# Shaping a minibinder against a nucleoside phosphorylase

The target was a bacterial pyrimidine/purine nucleoside phosphorylase. Its site lay mostly on β-strands and offered exposed backbone, acidic side chains and a cluster of aromatic residues, bordered by loops.

Target sequence: MIAVNEYFGGSVMSLGYTTAAGKSSVGVINEGEFEFGTSQHETMTLVEGQLEVLLPEAEAWQTYGPGEAFEVPAGASFQVKATAPVAYLCQYR

Starting design, a helical minibinder of 73 residues: GELSEEERELEERLARFFRRQFRRYVRKYGAEILRDREKIYELMREVKDNMRGDDEEIEEIKERAFERFMASL

Folding the sequences together gives this model.
């Protein structure tokens, strides 16, 4: 079943689904700054747009564009900045 | 089996995560926030509600970790 997820009052929205490889979501992060907590290990792949990301224990922000990915361990947080909407794929694995 | 061990490990990680976020709030708002338990609950519940989760099993573990953390205050 496809699930609809809403975060930060609708500034971030995603559609969650399950594949043979595990659970995933595709979503959009609107312009803004947000901090996400993780319940599971995540691999985030950018589809459209540019996203600045501060990963756990990182000393500096990194910019990710389409086709680029980053990982976040379970029970951690990461911060993001978007100057325009960004589309992404999140894999919980 | 190993599911119980994995669930315990995740619960511990999430409890540590909540504690880290709480310390950040104390730094941001000052130690005076420690006297406003309703504000602490609201902020920490918002942290929990904006964590990404994708099924009932993970949600249950997250809830247990959250309640343990809140009880430790």
């Amino acid at each position: 079943m496809i699930a609809v997820n809403e975060y930060f009052g609708g500034s971030v929205m995603s559609l969650g689904y399950t594949t043979a490889a595990g659970k995933s979501s595709v979503g959009v992060i609107n312009e803004g700054e947000f901090e996400f907590g993780t319940s599971q290990h995540e691999t985030m792949t950018l589809v459209e747009g540019q996203l600045e990301v501060l990963l756990p224990e990182a000393e500096a922000w990194q910019t990710y564009g389409p086709g680029e990915a980053f990982e976040v361990p379970a029970g951690a947080s990461f911060q993001v900045k978007a100057t325009a909407p960004v589309a992404y794929l999140c894999q919980y694995r | 089996g190993e599911l119980s061990e994995e669930e315990r490990e995740l619960e511990e990680r999430l409890a540590r995560f909540f504690r880290r976020q709480f310390r950040r709030y104390v730094r941001k708002y000052g130690a005076e926030i420690l006297r406003d338990r309703e504000k602490i609950y609201e902020l920490m519940r918002e942290v929990k509600d904006n964590m990404r989760g994708d099924d009932e099993e993970i949600e249950e573990i997250k809830e247990r970790a959250f309640e343990r953390f809140m009880a430790s205050l």

All structures were computed, and every verdict on binding is a prediction from a modeled interface, not a measurement. Each mutant was made from, and compared with, the best design so far.

## Helix 1 and the binding loop

The first mutant was R13K+R52Q. Binder Arg13, in helix 1, lay against target Ala74 and Gly75. Binder Arg52, in the loop after helix 3, reached target Phe36, Tyr88, Cys90 and Tyr92 and formed a salt bridge with Glu42. The pair scored above the start and was kept. Lys13 retained target Ala74, while Gln52 hydrogen-bonded to target Glu42 and still met Phe36 and Tyr92. Shorter side chains may have fitted more easily, but neither change was tested alone.

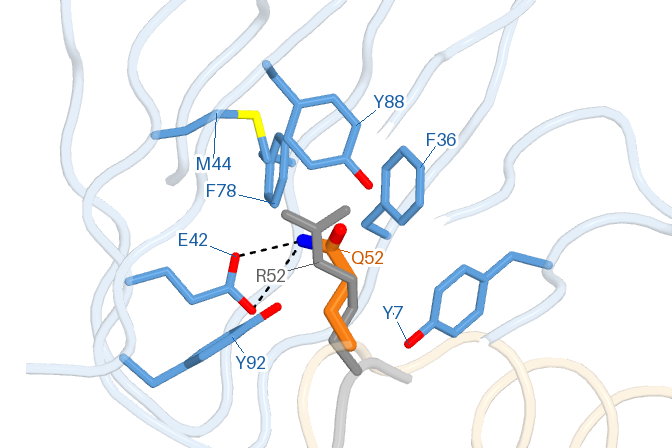
R52Q near target Phe36, Glu42 and Tyr92, with the old side chain gray, the new one orange and target residues blue. Only one of the repeated predictions is pictured each time, with dashes for its possible hydrogen bonds; the discussion ignores those that don't recur across predictions.

F17M replaced a helix 1 ring that rested on target Gly75, Ala76 and Ser77. It was predicted to be neutral and was not adopted. Met17 traded target Ser77 for Gly37, and contacts elsewhere were both gained and lost, perhaps canceling out.

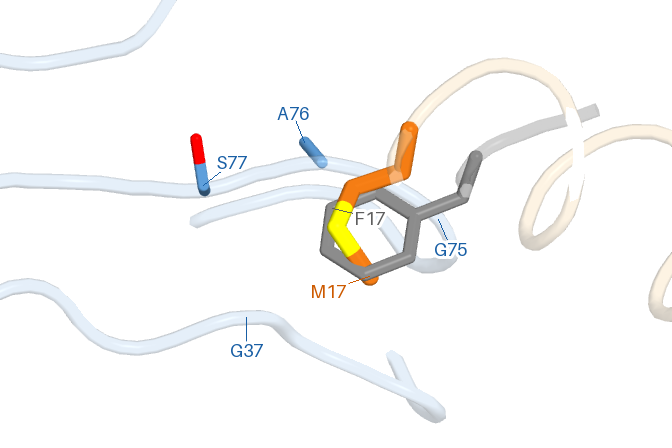
F17M beside target Gly37, Gly75, Ala76 and Ser77.

L10Q+K62A altered two binder residues that grazed target Ser39, with Leu10 also near target Ala74. The mutant scored far below the best design so far, and no reliable binding pose emerged. Such light contacts did not explain the drop, though either residue might have supported the binder's fold.

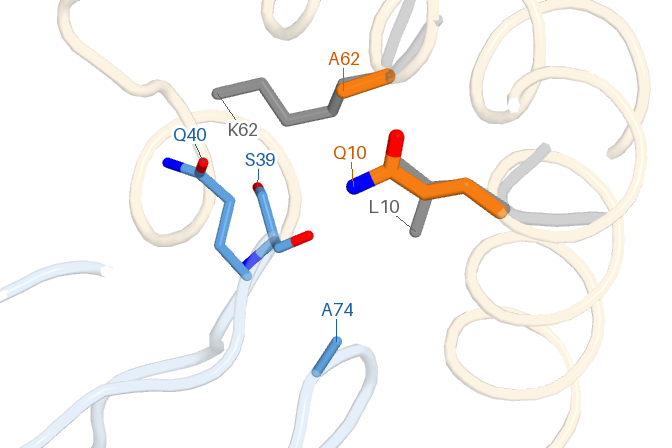
L10Q+K62A overlaid on the earlier pose, near target Ser39, Gln40 and Ala74.

L14Q put an amide where a helix 1 leucine skirted target Thr38, Ser39 and Gly75. It was predicted to be strongly deleterious. Binder Lys13, Phe17 and Ile58 all lost contacts, suggesting that the hydrophobic leucine had helped position other interface residues.

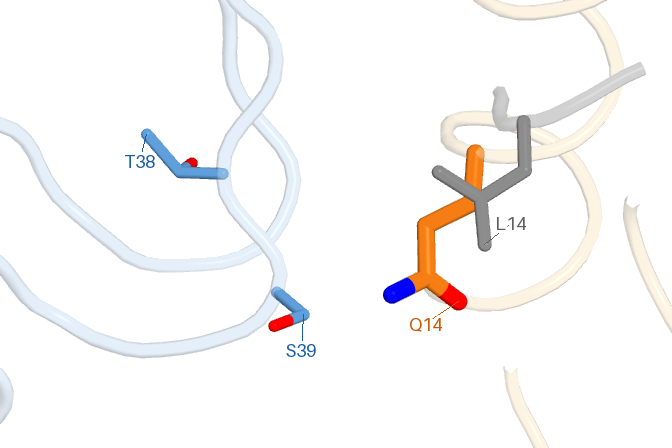
L14Q near target Thr38 and Ser39, with the old binder overlaid on the new pose.

F17N exchanged the ring over target Gly75, Ala76 and Ser77 for a small polar group. It was predicted to impair binding. Asn17 hydrogen-bonded to target Ser77, but binder Arg20 lost its bond to the backbone of target Gly75. The new bond probably could not repay that loss and the smaller nonpolar surface.

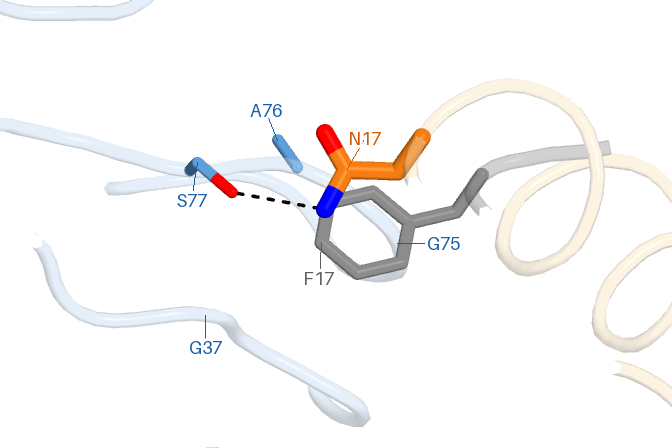
F17N with target Gly75, Ala76 and Ser77.

K13V shortened the binder side chain lying on target Ala74. This change was predicted to be beneficial and was carried forward. Val13 only brushed target Ala74 and Gly75, while binder Leu14 now settled against target Ser39. The benefit may have come from a subtle reseating of helix 1.

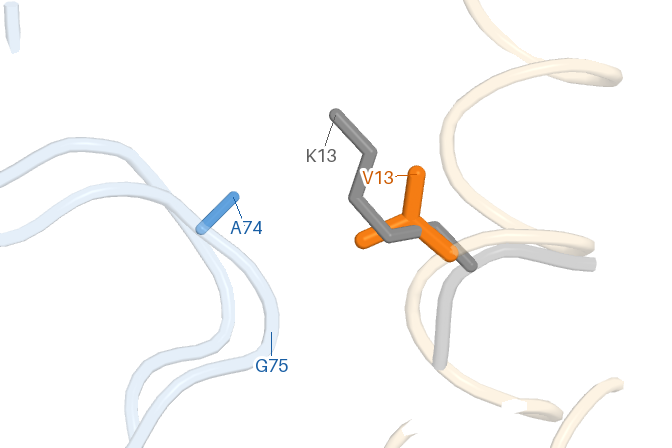
K13V next to target Ala74 and Gly75.

## Helices 3 and 4 alongside helix 1

I58L moved a branch point in the helix 4 side chain that contacted target Ser39 and Gln40. The mutant scored far below the best design so far. Leu58 kept only target Gln40, and binder Gly53 lost its backbone hydrogen bond to target Tyr7. Because both isomers are hydrophobic, shape probably mattered here.

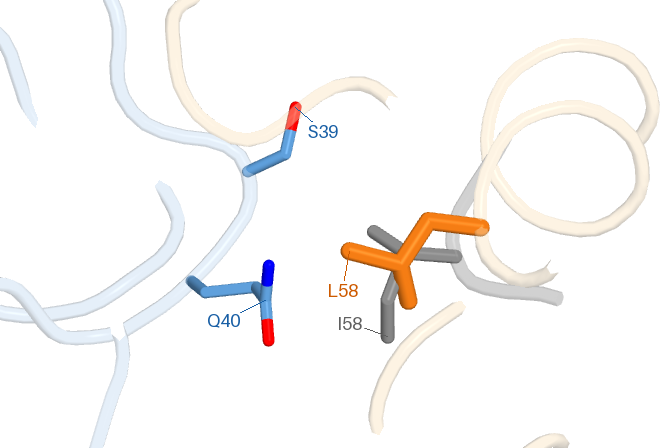
I58L facing target Ser39 and Gln40.

F17M was tried again, now with binder Val13 present and the ring covering target Gly75 and Ala76. This time it was predicted to be strongly deleterious, and the binder could not be placed with confidence. The two backgrounds differed only at position 13, one helical turn away, so tolerance of methionine apparently depended on that neighbor.

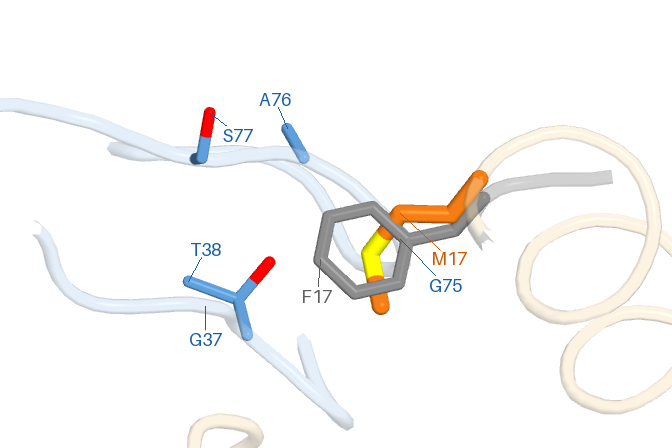
F17M overlaid on the earlier pose, beside target Gly37, Gly75 and Ala76.

N50L removed a helix 3 amide that lay against target Phe8 and hydrogen-bonded to its backbone. The change was predicted to impair binding severely. Leu50 made only glancing contact, and binder Gln52 lost its bonds to target Gly37 and Glu42. The asparagine likely anchored the adjoining loop through a bond that a leucine side chain cannot make.

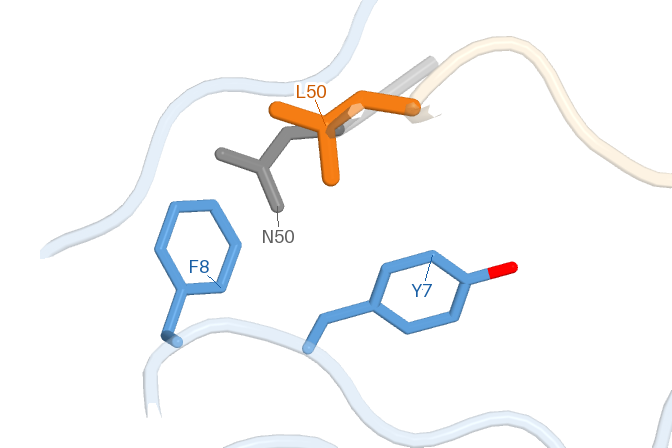
N50L near target Tyr7 and Phe8.

F17G+R24E+D49F+I58D spanned three helices. Binder Phe17 had covered target Gly75 and Ala76, Arg24 had paired with target Glu35, Asp49 had grazed target Tyr7, and Ile58 had met target Ser39 and Gln40. The mutant scored far below the best design so far and yielded no dependable pose. Lost packing and repulsion from target Glu35 were plausible but inseparable causes.

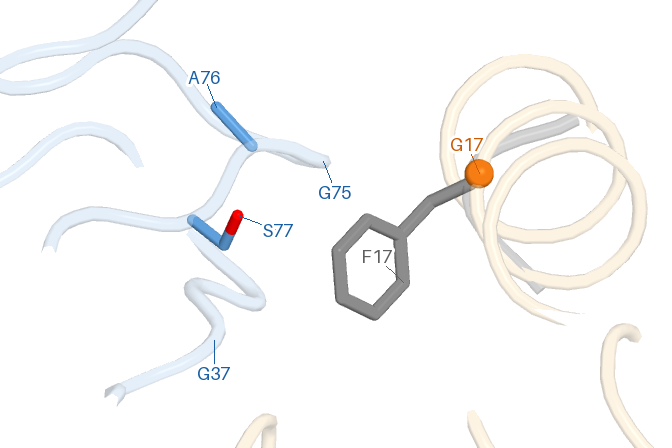
F17G overlaid on the earlier pose, with target Gly37, Gly75 and Ala76.

K62L took the charge off a helix 4 residue at the fringe of target Ser39. It was predicted to be deleterious. Leu62 found no lasting partner, and the bond from binder Gly53 to target Tyr7 disappeared. A long polar side chain may have suited this edge, consistent with the earlier mutant containing K62A.

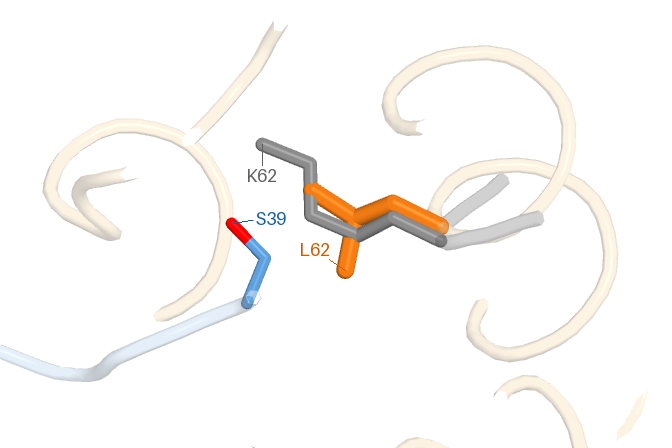
K62L and target Ser39.

F17E+N50K introduced charges where binder Phe17 met target Gly75 and Ala76 and binder Asn50 held the backbone of target Phe8. Together they were predicted to impair binding greatly. Lys50 gained a salt bridge to target Glu35 and a backbone bond to target Gly37, but the hydrogen bond to Phe8 was gone. Glu17 stayed on target Gly75 and Ala76, where shielding a charge from water was probably costly. Either change could have been responsible.

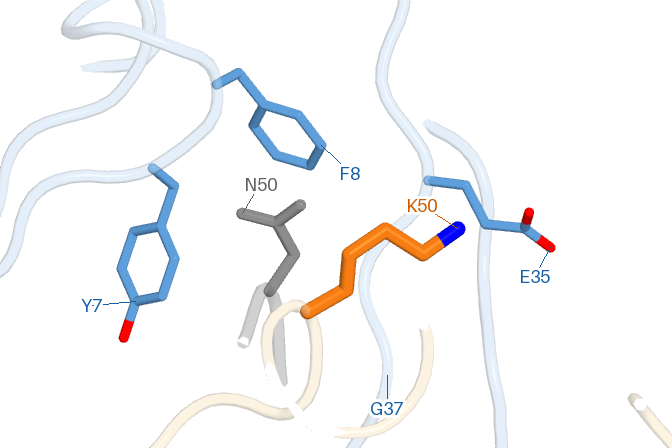
N50K among target Tyr7, Phe8, Glu35 and Gly37.

## The strand surface and the aromatic cluster

Q21M changed a helix 1 residue in faint contact with target Glu35 and Ser77. It scored above the best design so far and took its place. Met21 touched the same residues just as lightly, so the contacts did not explain the gain. Methionine's nonpolar, helix-friendly character may have helped.

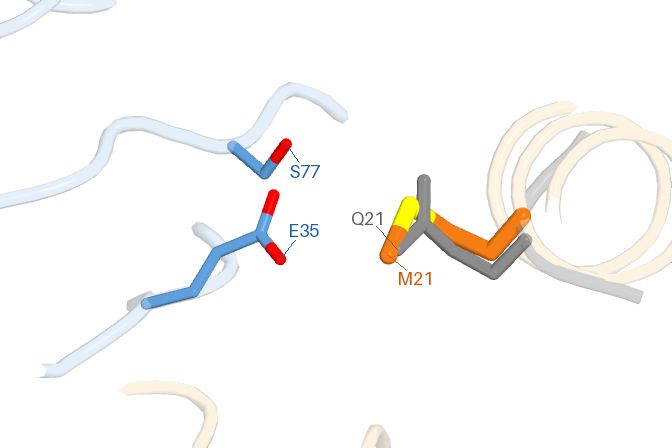
Q21M beside target Glu35 and Ser77.

Next came L10W+F17H+D49E+I58T. Binder Leu10 had skimmed target Ser39 and Ala74, and binder Asp49 target Tyr7. Phe17 had rested on target Gly75 through Ser77, and Ile58 on target Ser39 and Gln40. The combination was predicted to be deleterious. Trp10, His17 and Thr58 hydrogen-bonded to target Ser39, Gly75 and Gln40, respectively, but binder Met51 came away from target Thr38 and Ser39. Added polar bonds seemingly did not make up for lost packing.

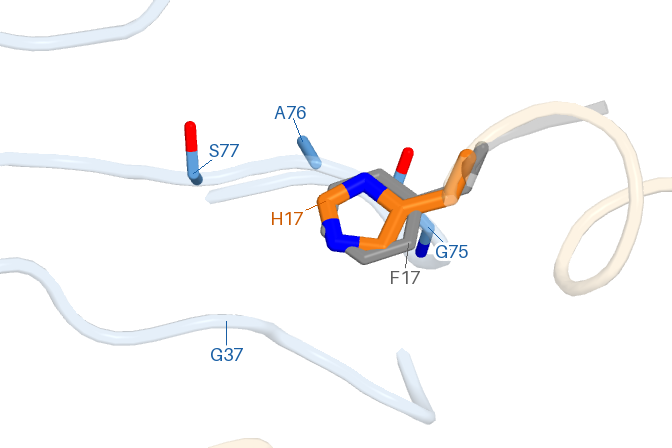
F17H with target Gly75, Ala76 and Ser77.

In V13K+F17M+Q52K+E56P, the old Val13 had brushed target Ala74 and Gly75, and Phe17 had covered target Gly75 through Ser77. Binder Gln52 had bonded to target Gly37, Glu42 and Tyr88, whereas binder Glu56 had no persistent contact. The set was predicted to improve binding and was kept.

Lys52 formed a salt bridge with target Glu42 and lay among target Tyr7, Phe36, Tyr88, Cys90 and Tyr92. Its hydrocarbon stem and charged tip plausibly suited an aromatic pocket containing an acid. Met17, again paired with Lys13, covered target Gly37, Gly75 and Ala76. Binder Met21 and Tyr25 engaged target Glu35, while Pro56 made no steady contact. No single change could be given the credit.

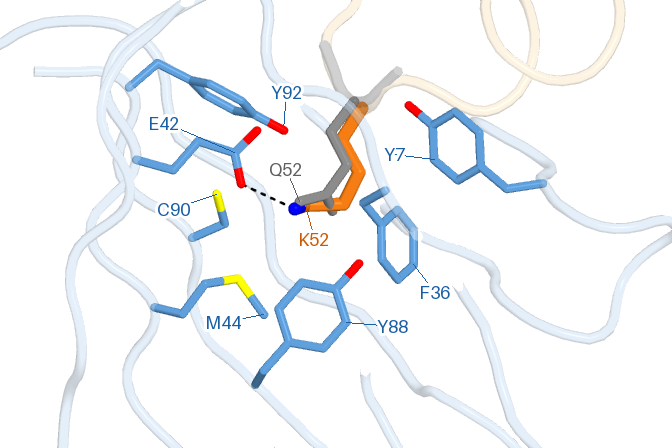
Q52K among target Tyr7, Phe36, Glu42, Tyr88 and Tyr92.

M17S+I58N placed small polar residues where binder Met17 covered target Gly37, Gly75 and Ala76 and binder Ile58 met target Gln40. It scored far below the best design so far. Ser17 bonded to the backbone of target Thr38 and Ala76, but Asn58 lost hold of the target, and binder Arg20 and Tyr25 lost hydrogen bonds. Reduced nonpolar bulk at either position was a likely cause.

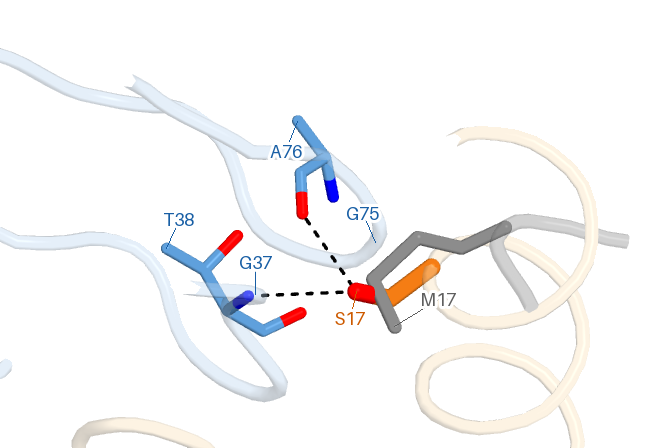
M17S near target Gly37, Thr38, Gly75 and Ala76.

## The whole interface

The best design overall carried R13K+F17M+Q21M+R52K+E56P relative to the start. It scored far above the starting design, with a confidently predicted interface.

Final sequence: GELSEEERELEEKLARMFRRMFRRYVRKYGAEILRDREKIYELMREVKDNMKGDDPEIEEIKERAFERFMASL

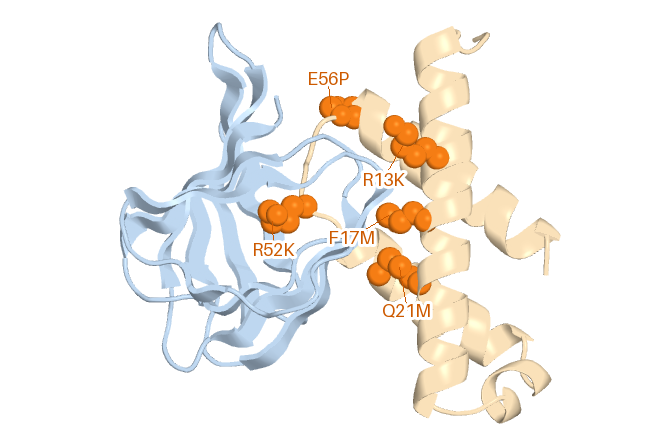
The final complex, with the target pale blue, the binder pale orange and side chains that differ from the start as orange spheres.

In the binder's loop, the predictions favored a long side chain at position 52 that could bond to target Glu42 among the aromatics, with lysine in the best combination. Around it, they favored binder Asn50 holding the backbone of target Phe8, and β-branched Ile58 against target Gln40.

Along helix 1, they favored Leu14, Met21 and a sizable nonpolar residue at position 17 over target Gly75 and Ala76: phenylalanine, or methionine when Lys13 accompanied it. The best design also retained binder Arg20 bonded to target Gly75, Arg24 paired with target Glu35, and Lys62 beside target Ser39.

The predictions disfavored small or polar residues at binder position 17, glutamine at 14, and leucine at 50, 58 or 62. Mutants that traded nonpolar packing for extra hydrogen bonds repeatedly scored below the designs they came from.